A leucine on one strand of the target is held in two ways at once: its backbone pairs with a short strand of the binder, while its side chain lies against binder isoleucines. The target is the HPr-rel-A system PqqD family peptide chaperone from Roseateles, or possibly one domain of it, and its partner is an 80-residue minibinder.

Target sequence: MVPLDDGSGGLSRWFSLRPKRLIWKSYDDGCVFFDLDSAETRLVSPLGHFLLEHLSRHLGGLLGADLVLRVHEEEPEVPMPECQAEVREALEALLAAGLLTSEPCAS

Starting binder: MSKKLFKSLIKGFISLRPALEELRKGIRENKDIEGLIKAAVDDYASKRKFKSKEQEERFRKTMRKILLDLKELIEKAEKQ

In silico complex, binder last:
């Protein structure tokens, strides 16, 4: 039987930060960033902030699956399927906001 | 037990531009800024579903802090 969940295709992608000039400040339930070029100001979830911090320390990028593992290590009581779904949603939001690039395979 | 990364009330991003615009206008018109901040917090909270009163209180507290910081930045920019 072949799994029909191809949503994992998003987690099999590289994600890396786009070069943006951001100022950000952490708060108890998220962080705010200010984009120095666009003047966009947005509140980001703690999960989104966690992902951005990890990608900032790995400028060559990380696999979505590796990001899921890092999140699960922080929240081991959360079931793996929930971690996968939440990370996928967060990465999609960061990508749509223009903060990330994504590649289906390493070059 | 801690679910710090997944206790978030924010999915993706929340645009702060509407609140910035209201604060800039209120500051220039010398309006009740504390009232504007409360109204903005109420507005952002009204667009969300909360699983508990604790979640709502955390969201409101964080949003208030953010809007107060934005108020300070706007006031400094207006003096320049």
């Amino acid at each position: 039987m072949v799994p029909l969940d191809d949503g994992s295709g998003g987690l099999s992608r590289w994600f890396s930060l786009r070069p943006k000039r951001l100022i950000w400040k952490s708060y108890d339930d998220g962080c705010v960033f200010f984009d120095l070029d666009s003047a966009e100001t947005r509140l980001v979830s703690p999960l989104g902030h966690f992902l951005l911090e990890h990608l900032s320390r790995h400028l060559g990028g990380l696999l979505g699956a590796d990001l899921v593992l890092r999140v699960h290590e922080e929240e081991p009581e959360v079931p793996m399927p929930e971690c996968q779904a939440e990370v996928r949603e967060a990465l999609e939001a960061l990508l749509a906001a223009g903060l990330l690039t994504s590649e289906p395979c390493a070059s | 037990m801690s679910k710090k990364l997944f206790k978030s009330l924010i999915k993706g991003f929340i645009s702060l531009r509407p609140a910035l615009e209201e604060l800039r206008k209120g500051i220039r018109e010398n309006k009740d800024i504390e009232g504007l901040i409360k109204a903005a917090v109420d507005d952002y909270a009204s667009k969300r579903k909360f699983k508990s009163k604790e979640q709502e209180e955390r969201f409101r507290k964080t949003m208030r802090k953010i809007l107060l910081d934005l108020k300070e930045l706007i006031e400094k920019a207006e003096k320049q």

All structures and binding effects here, however plausible, are computed and have not been measured.

That leucine is target L43. The binder's N-terminal loop runs across target helices, its short strand and first helix follow the L43 strand, and its third helix meets target K25 and Y27. Each mutant is made from the baseline, the best design so far, and compared with it.

## Mutant 1: L5W

Binder L5, in the N-terminal loop, rests against target P46, F50, E74 and E75, with a backbone hydrogen bond to E75. Tryptophan is expected to leave affinity about the same, so leucine stays. The larger ring reaches target L47 and V71 but gives up E75, and the gains and losses may simply cancel.

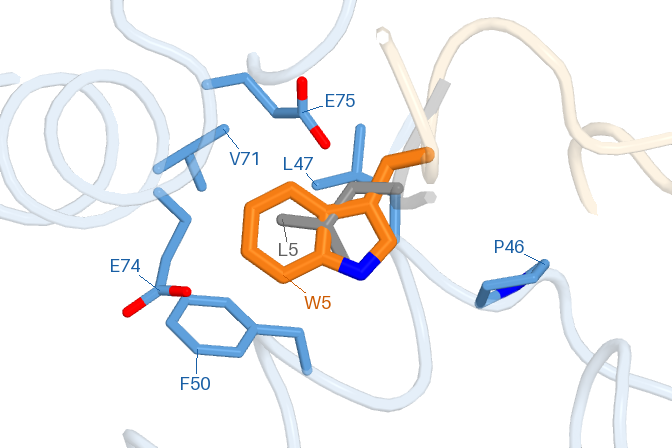
L5W, with the old side chain in gray, the new one in orange, and target P46, L47, F50, V71, E74 and E75 in blue. In every panel, a dashed line is a polar contact in that particular model; only those that persist from model to model count as bonds in the text.

## Mutant 2: K3S

Earlier in that loop, binder K3 leans on target V78. Serine is expected to enhance affinity, and K3S enters the baseline. S3 only grazes target E75, while farther away binder L70 and L73 gain contact with target F34, and the binder loses touch with target L94. The benefit may come from a shift in how the whole binder sits, since serine's own contact explains little.

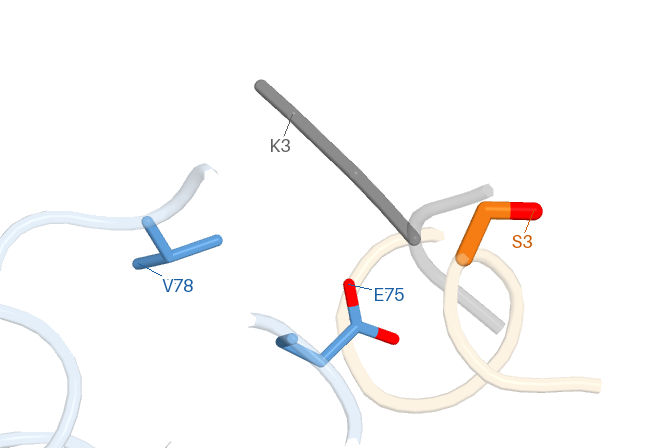
K3S beside target E75 and V78.

## Mutant 3: L9P

Binder L9 is a loop residue lying against D29, in a loop of the target. A large enhancement of affinity is expected from proline, which is carried forward. P9 keeps the contact, and binder S8 and T62 now touch D29 too. Proline restricts backbone rotation, so it plausibly holds the loop in a shape that fits around this aspartate.

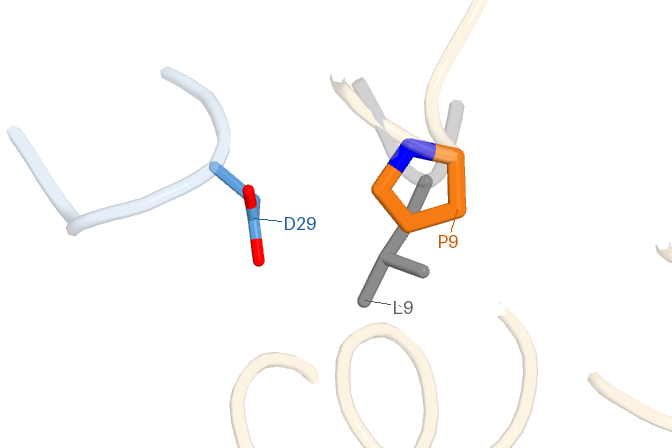
L9P next to target D29.

## Mutant 4: M1Y

At the binder's tip, M1 merely brushes target E77. With tyrosine, no real change in affinity is expected, and the baseline stands. Y1 finds no lasting partner on the target, probably because a chain end is too mobile to hold the ring in place.

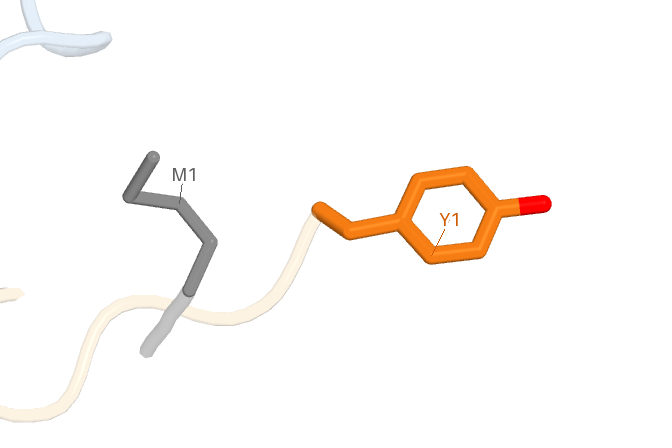
M1Y, with the old binder laid onto the new pose and no target residue near enough to draw.

## Mutant 5: G12L

Binder G12, just before the short strand, forms a backbone-to-backbone hydrogen bond with target S45. Leucine is expected to reduce affinity and is dropped. The bond survives and L12 reaches target A93, but binder S8 and P9 leave target D29, breaking a hydrogen bond from S8 to its backbone. The modest new packing seems too little to repay that disturbance.

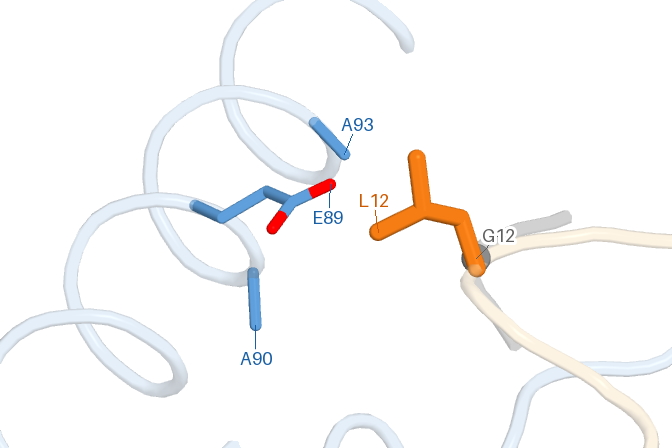
G12L near target E89, A90 and A93.

## Mutant 6: F13Y+D69E

On the binder's strand, F13 sits among target R42, V44, A93, L94, A97 and L99. In the third helix, binder D69 forms a salt bridge with target K25 and a hydrogen bond with Y27. The pair is expected to leave affinity essentially unchanged, and neither is kept. E69 preserves both polar interactions, while Y13 loses target L94 and L99. Those contacts may be dispensable, though opposing effects could hide within the pair.

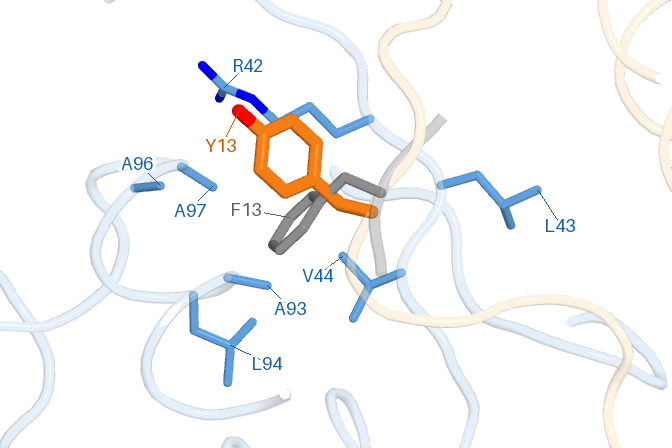
F13Y among target R42, V44, A93, L94 and A97.

## Mutant 7: I10M

Binder loop residue I10 spans target D29, L43 and S45. Reduced affinity is expected with methionine, so isoleucine remains. M10 trades target D29 for V44, and binder S8 and P9 also lose D29. Isoleucine branches close to the backbone and may brace this loop better than a flexible, unbranched chain.

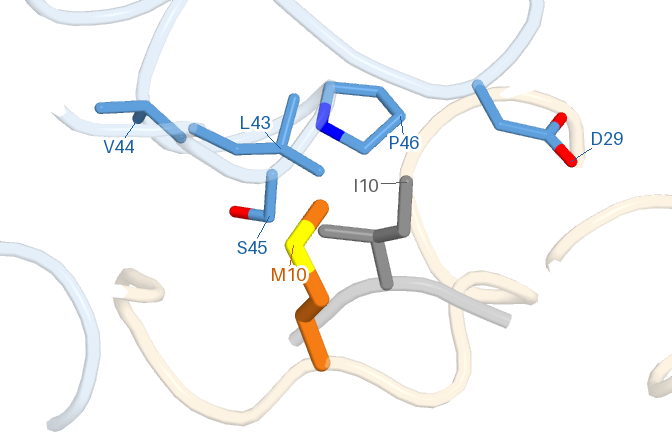
I10M with target D29, L43, V44, S45 and P46.

## Mutant 8: L16A

In the binder's first helix, L16 nestles against target V32, T41, R42 and L43, and its backbone bonds to that of T41. Trimming it to alanine is expected to reduce affinity sharply, and the mutant is discarded. A16 keeps the bond but touches only T41, from which binder L20 comes away. The backbone bond apparently needs the support of a substantial nonpolar side chain covering the strand.

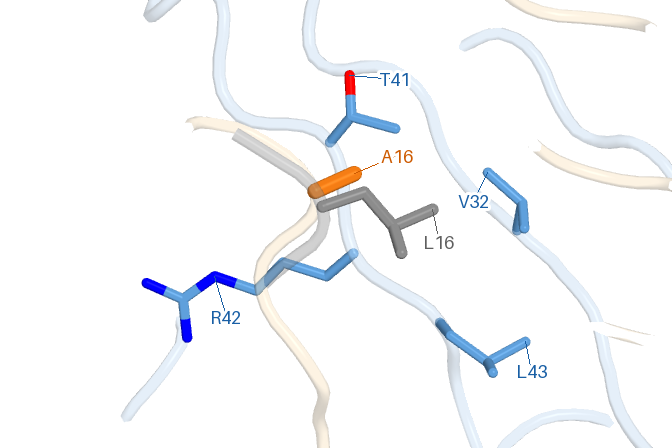
L16A against target V32, T41, R42 and L43.

## Mutant 9: R58W

From the third helix, binder R58 makes a salt bridge with target D29. Tryptophan is expected to reduce affinity greatly, so arginine stays. W58 still touches the aspartate but cannot balance its charge, and binder S8 and P9 lose their hold on it. The charge pair probably helps organize this whole corner of the interface.

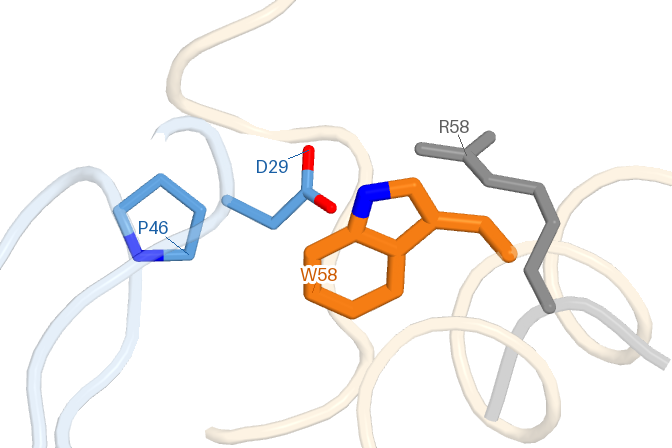
R58W beside target D29 and P46.

## Mutant 10: P9L+L16A

Binder P9, against target D29, reverts to leucine, while binder L16, over target V32 and T41 to L43, becomes alanine. A large reduction in affinity is expected, and the baseline is retained. The binder cannot be placed reliably on the target, so there are no new contacts to interpret. Mutants 3 and 8 suggest that both substitutions contribute.

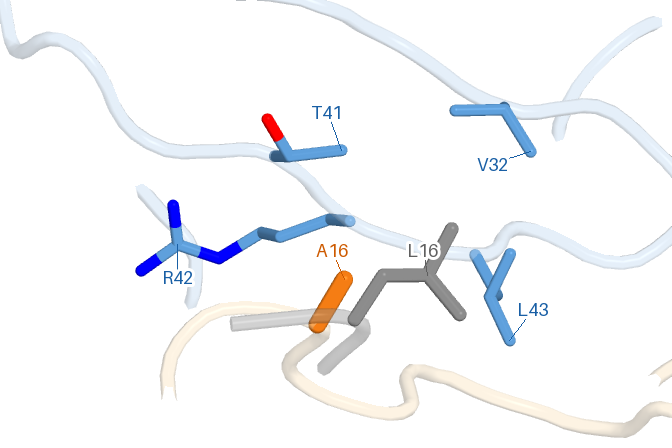
L16A from the double mutant, with target V32, T41, R42 and L43.

## Mutant 11: L5W+I10T

Binder L5 now lies across target P46, L47, F50, E74 and E75, and binder I10 across target D29, L43 and S45. Together the substitutions are expected to reduce affinity, and both are left behind. W5 adds target V71 and T10 hydrogen-bonds to the D29 backbone, but binder S8 loses D29 and binder L16 loses L43. L5W alone is neutral on the starting design, so threonine is the likelier cause, perhaps because it offers less nonpolar surface.

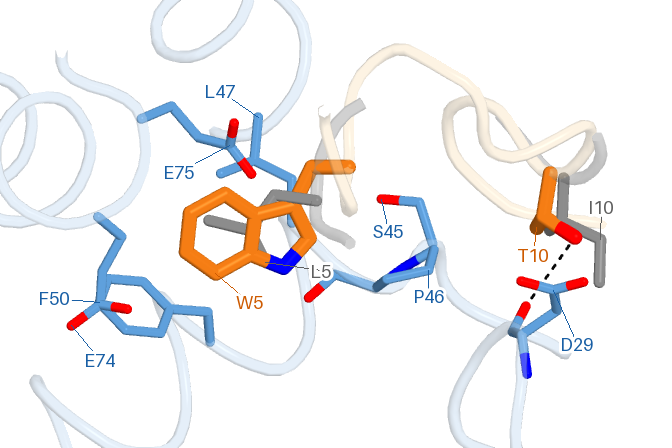
L5W+I10T with target D29, S45, P46, L47, F50, E74 and E75.

## Mutant 12: F13V+K79A

Binder F13 occupies the largely nonpolar patch of target R42, V44, A93, L94, A97 and L99, whereas binder K79, late in the third helix, has no stable target contact. This pair is expected to enhance affinity greatly and becomes part of the baseline. V13 keeps all those neighbors except L99, and A79 remains off the interface. Valine favors strands and alanine favors helices, so either could steady the binder's shape. The contacts do not explain the gain, and neither substitution is tested alone.

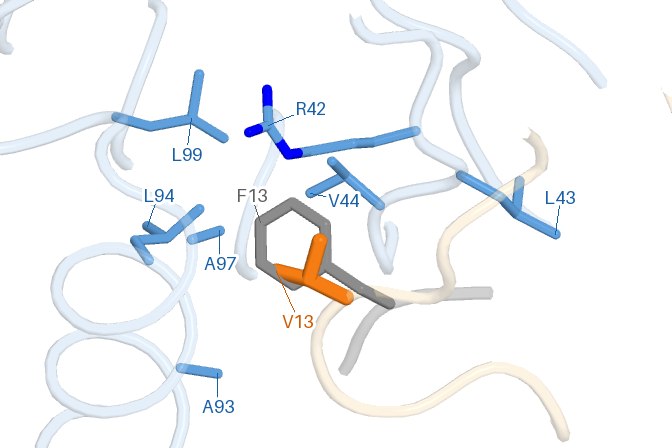
F13V among target R42, V44, A93, L94, A97 and L99.

## Mutant 13: K11Q+D69E

Both binder positions carry salt bridges: K11 from the loop to target E86, and D69 to target K25. The combination is expected to reduce affinity and is not adopted. E69 again holds target K25 and Y27, but Q11 loses its bridge and only skims target S45, which binder I10 no longer touches. The missing charge pair is a reasonable explanation, although K11Q is not isolated.

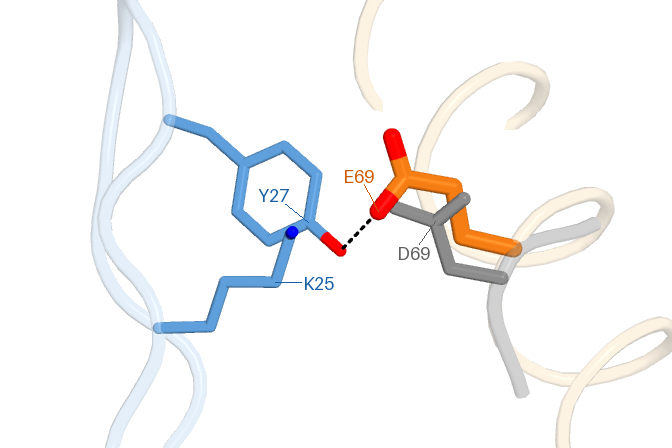
D69E facing target K25 and Y27.

## Mutant 14: G12F

Binder G12, bonded through its backbone to target S45, now receives an aromatic ring. Expected affinity stays roughly level, and glycine is retained. F12 keeps the bond and spreads over target L47, E89, A90 and A93, while binder S8 and P9 release target D29, as with G12L. The broader packing may offset a cost that leucine cannot.

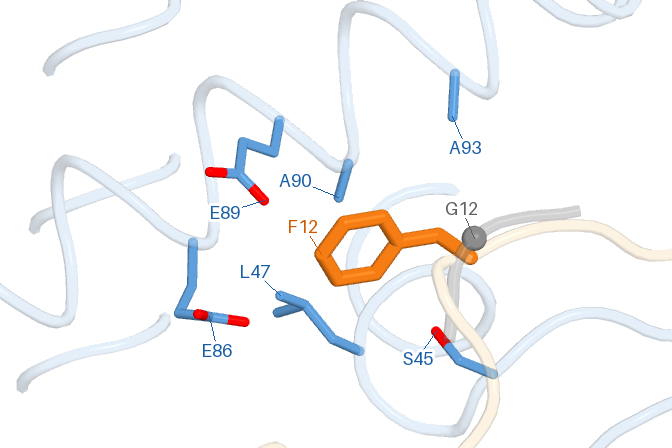
G12F with target S45, L47, E89, A90 and A93.

## Mutant 15: K65V

Binder K65, in the third helix, lies against target Y27. Valine is expected to neither enhance nor reduce affinity appreciably, so the baseline holds. V65 meets the same tyrosine, suggesting that this contact relies on hydrocarbon surface more than on lysine's charge.

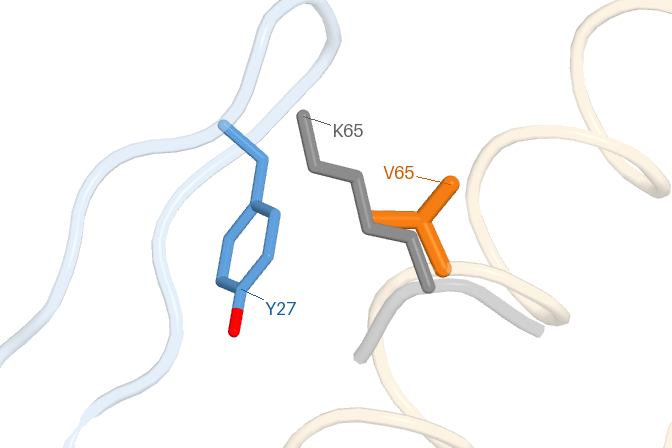
K65V against target Y27.

## Mutant 16: L5I+I66M

Binder L5 covers target P46, L47, F50, E74 and E75, while binder I66, in the third helix, touches target Y27, V32 and L43. These substitutions are expected to reduce affinity and are set aside. M66 keeps the same partners, but I5 loses P46, and the backbone hydrogen bonds from binder positions 4 and 5 to target E75 disappear. Branching nearer the backbone may distort the loop, though a cost from methionine cannot be excluded.

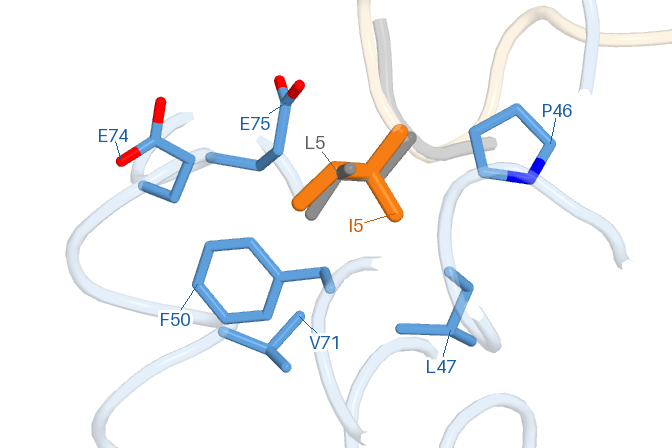
L5I among target P46, L47, F50, V71, E74 and E75.

## Mutant 17: L16F

Binder L16, on target V32, T41, R42 and L43, is enlarged to phenylalanine. Little difference in affinity is expected, and leucine stays. F16 keeps T41 to L43 and the backbone bond but loses V32, while binder L70 replaces L20 against T41. Compared with alanine, the ring seems to supply enough bulk to keep the target strand covered.

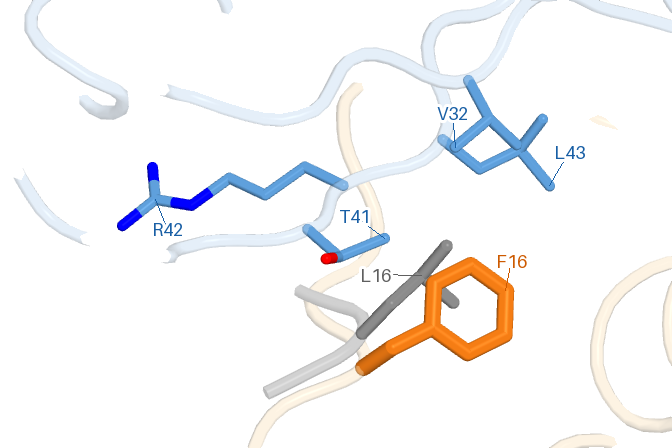
L16F over target V32, T41, R42 and L43.

## Mutant 18: R17Y

In the first helix, binder R17 forms a salt bridge with target E40. Tyrosine is expected to leave affinity much as it is, and is not taken up. Y17 makes only glancing contact with target T41, and both the E40 bridge and the one from binder D69 to target K25 vanish. These pairs may contribute little overall, as often happens when water competes for the charges.

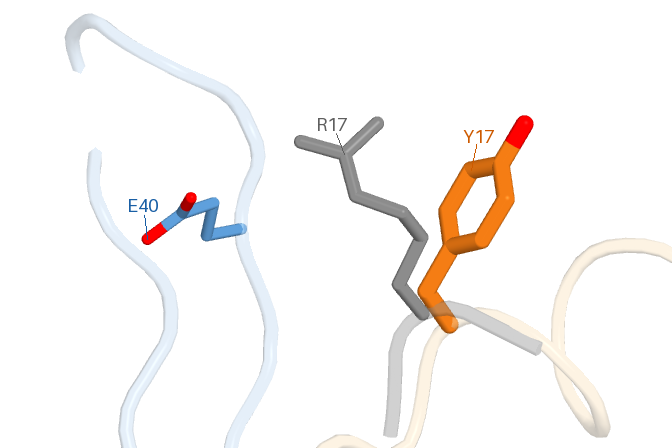
R17Y near target E40.

## The resulting binder

The best design overall is mutant 12, which carries K3S+L9P+F13V+K79A. Together these substitutions are expected to enhance affinity greatly over the start, and the interface is predicted with confidence.

Final binder: MSSKLFKSPIKGVISLRPALEELRKGIRENKDIEGLIKAAVDDYASKRKFKSKEQEERFRKTMRKILLDLKELIEKAEAQ

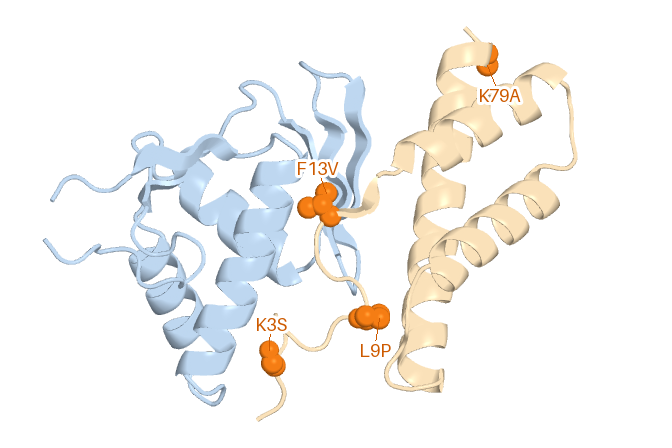
The final complex, with the target in pale blue, the binder in pale orange, and side chains that differ from the start as orange spheres.

The predictions favor a binder whose backbone at positions 12, 14 and 16 pairs with target S45, L43 and T41, with nonpolar side chains packed alongside. Binder position 16 needs bulk, from leucine or phenylalanine. At 13, valine suffices for the patch around target V44, A93 and A97, though its benefit is seen only together with K79A.

Around target D29, the predictions favor proline at binder position 9, isoleucine at 10 and arginine at 58, with binder S8 and T62 supplying hydrogen bonds. Glycine at 12 preserves this arrangement, and phenylalanine there only breaks even. Against the target helices, binder L5 and F6 provide nonpolar packing, although F6 is never varied. Serine is preferred to lysine at binder position 3, and K11 is probably worth keeping opposite target E86. Binder I66 and an acidic residue at 69 meet target Y27, while binder positions 1, 17 and 65 tolerate the replacements tried.

The predictions argue against shrinking binder position 16 to alanine, exchanging the charge at 58 for an aromatic ring, and putting methionine or probably threonine at 10. More broadly, they disfavor small gains in packing that pull the binder's loop away from target D29.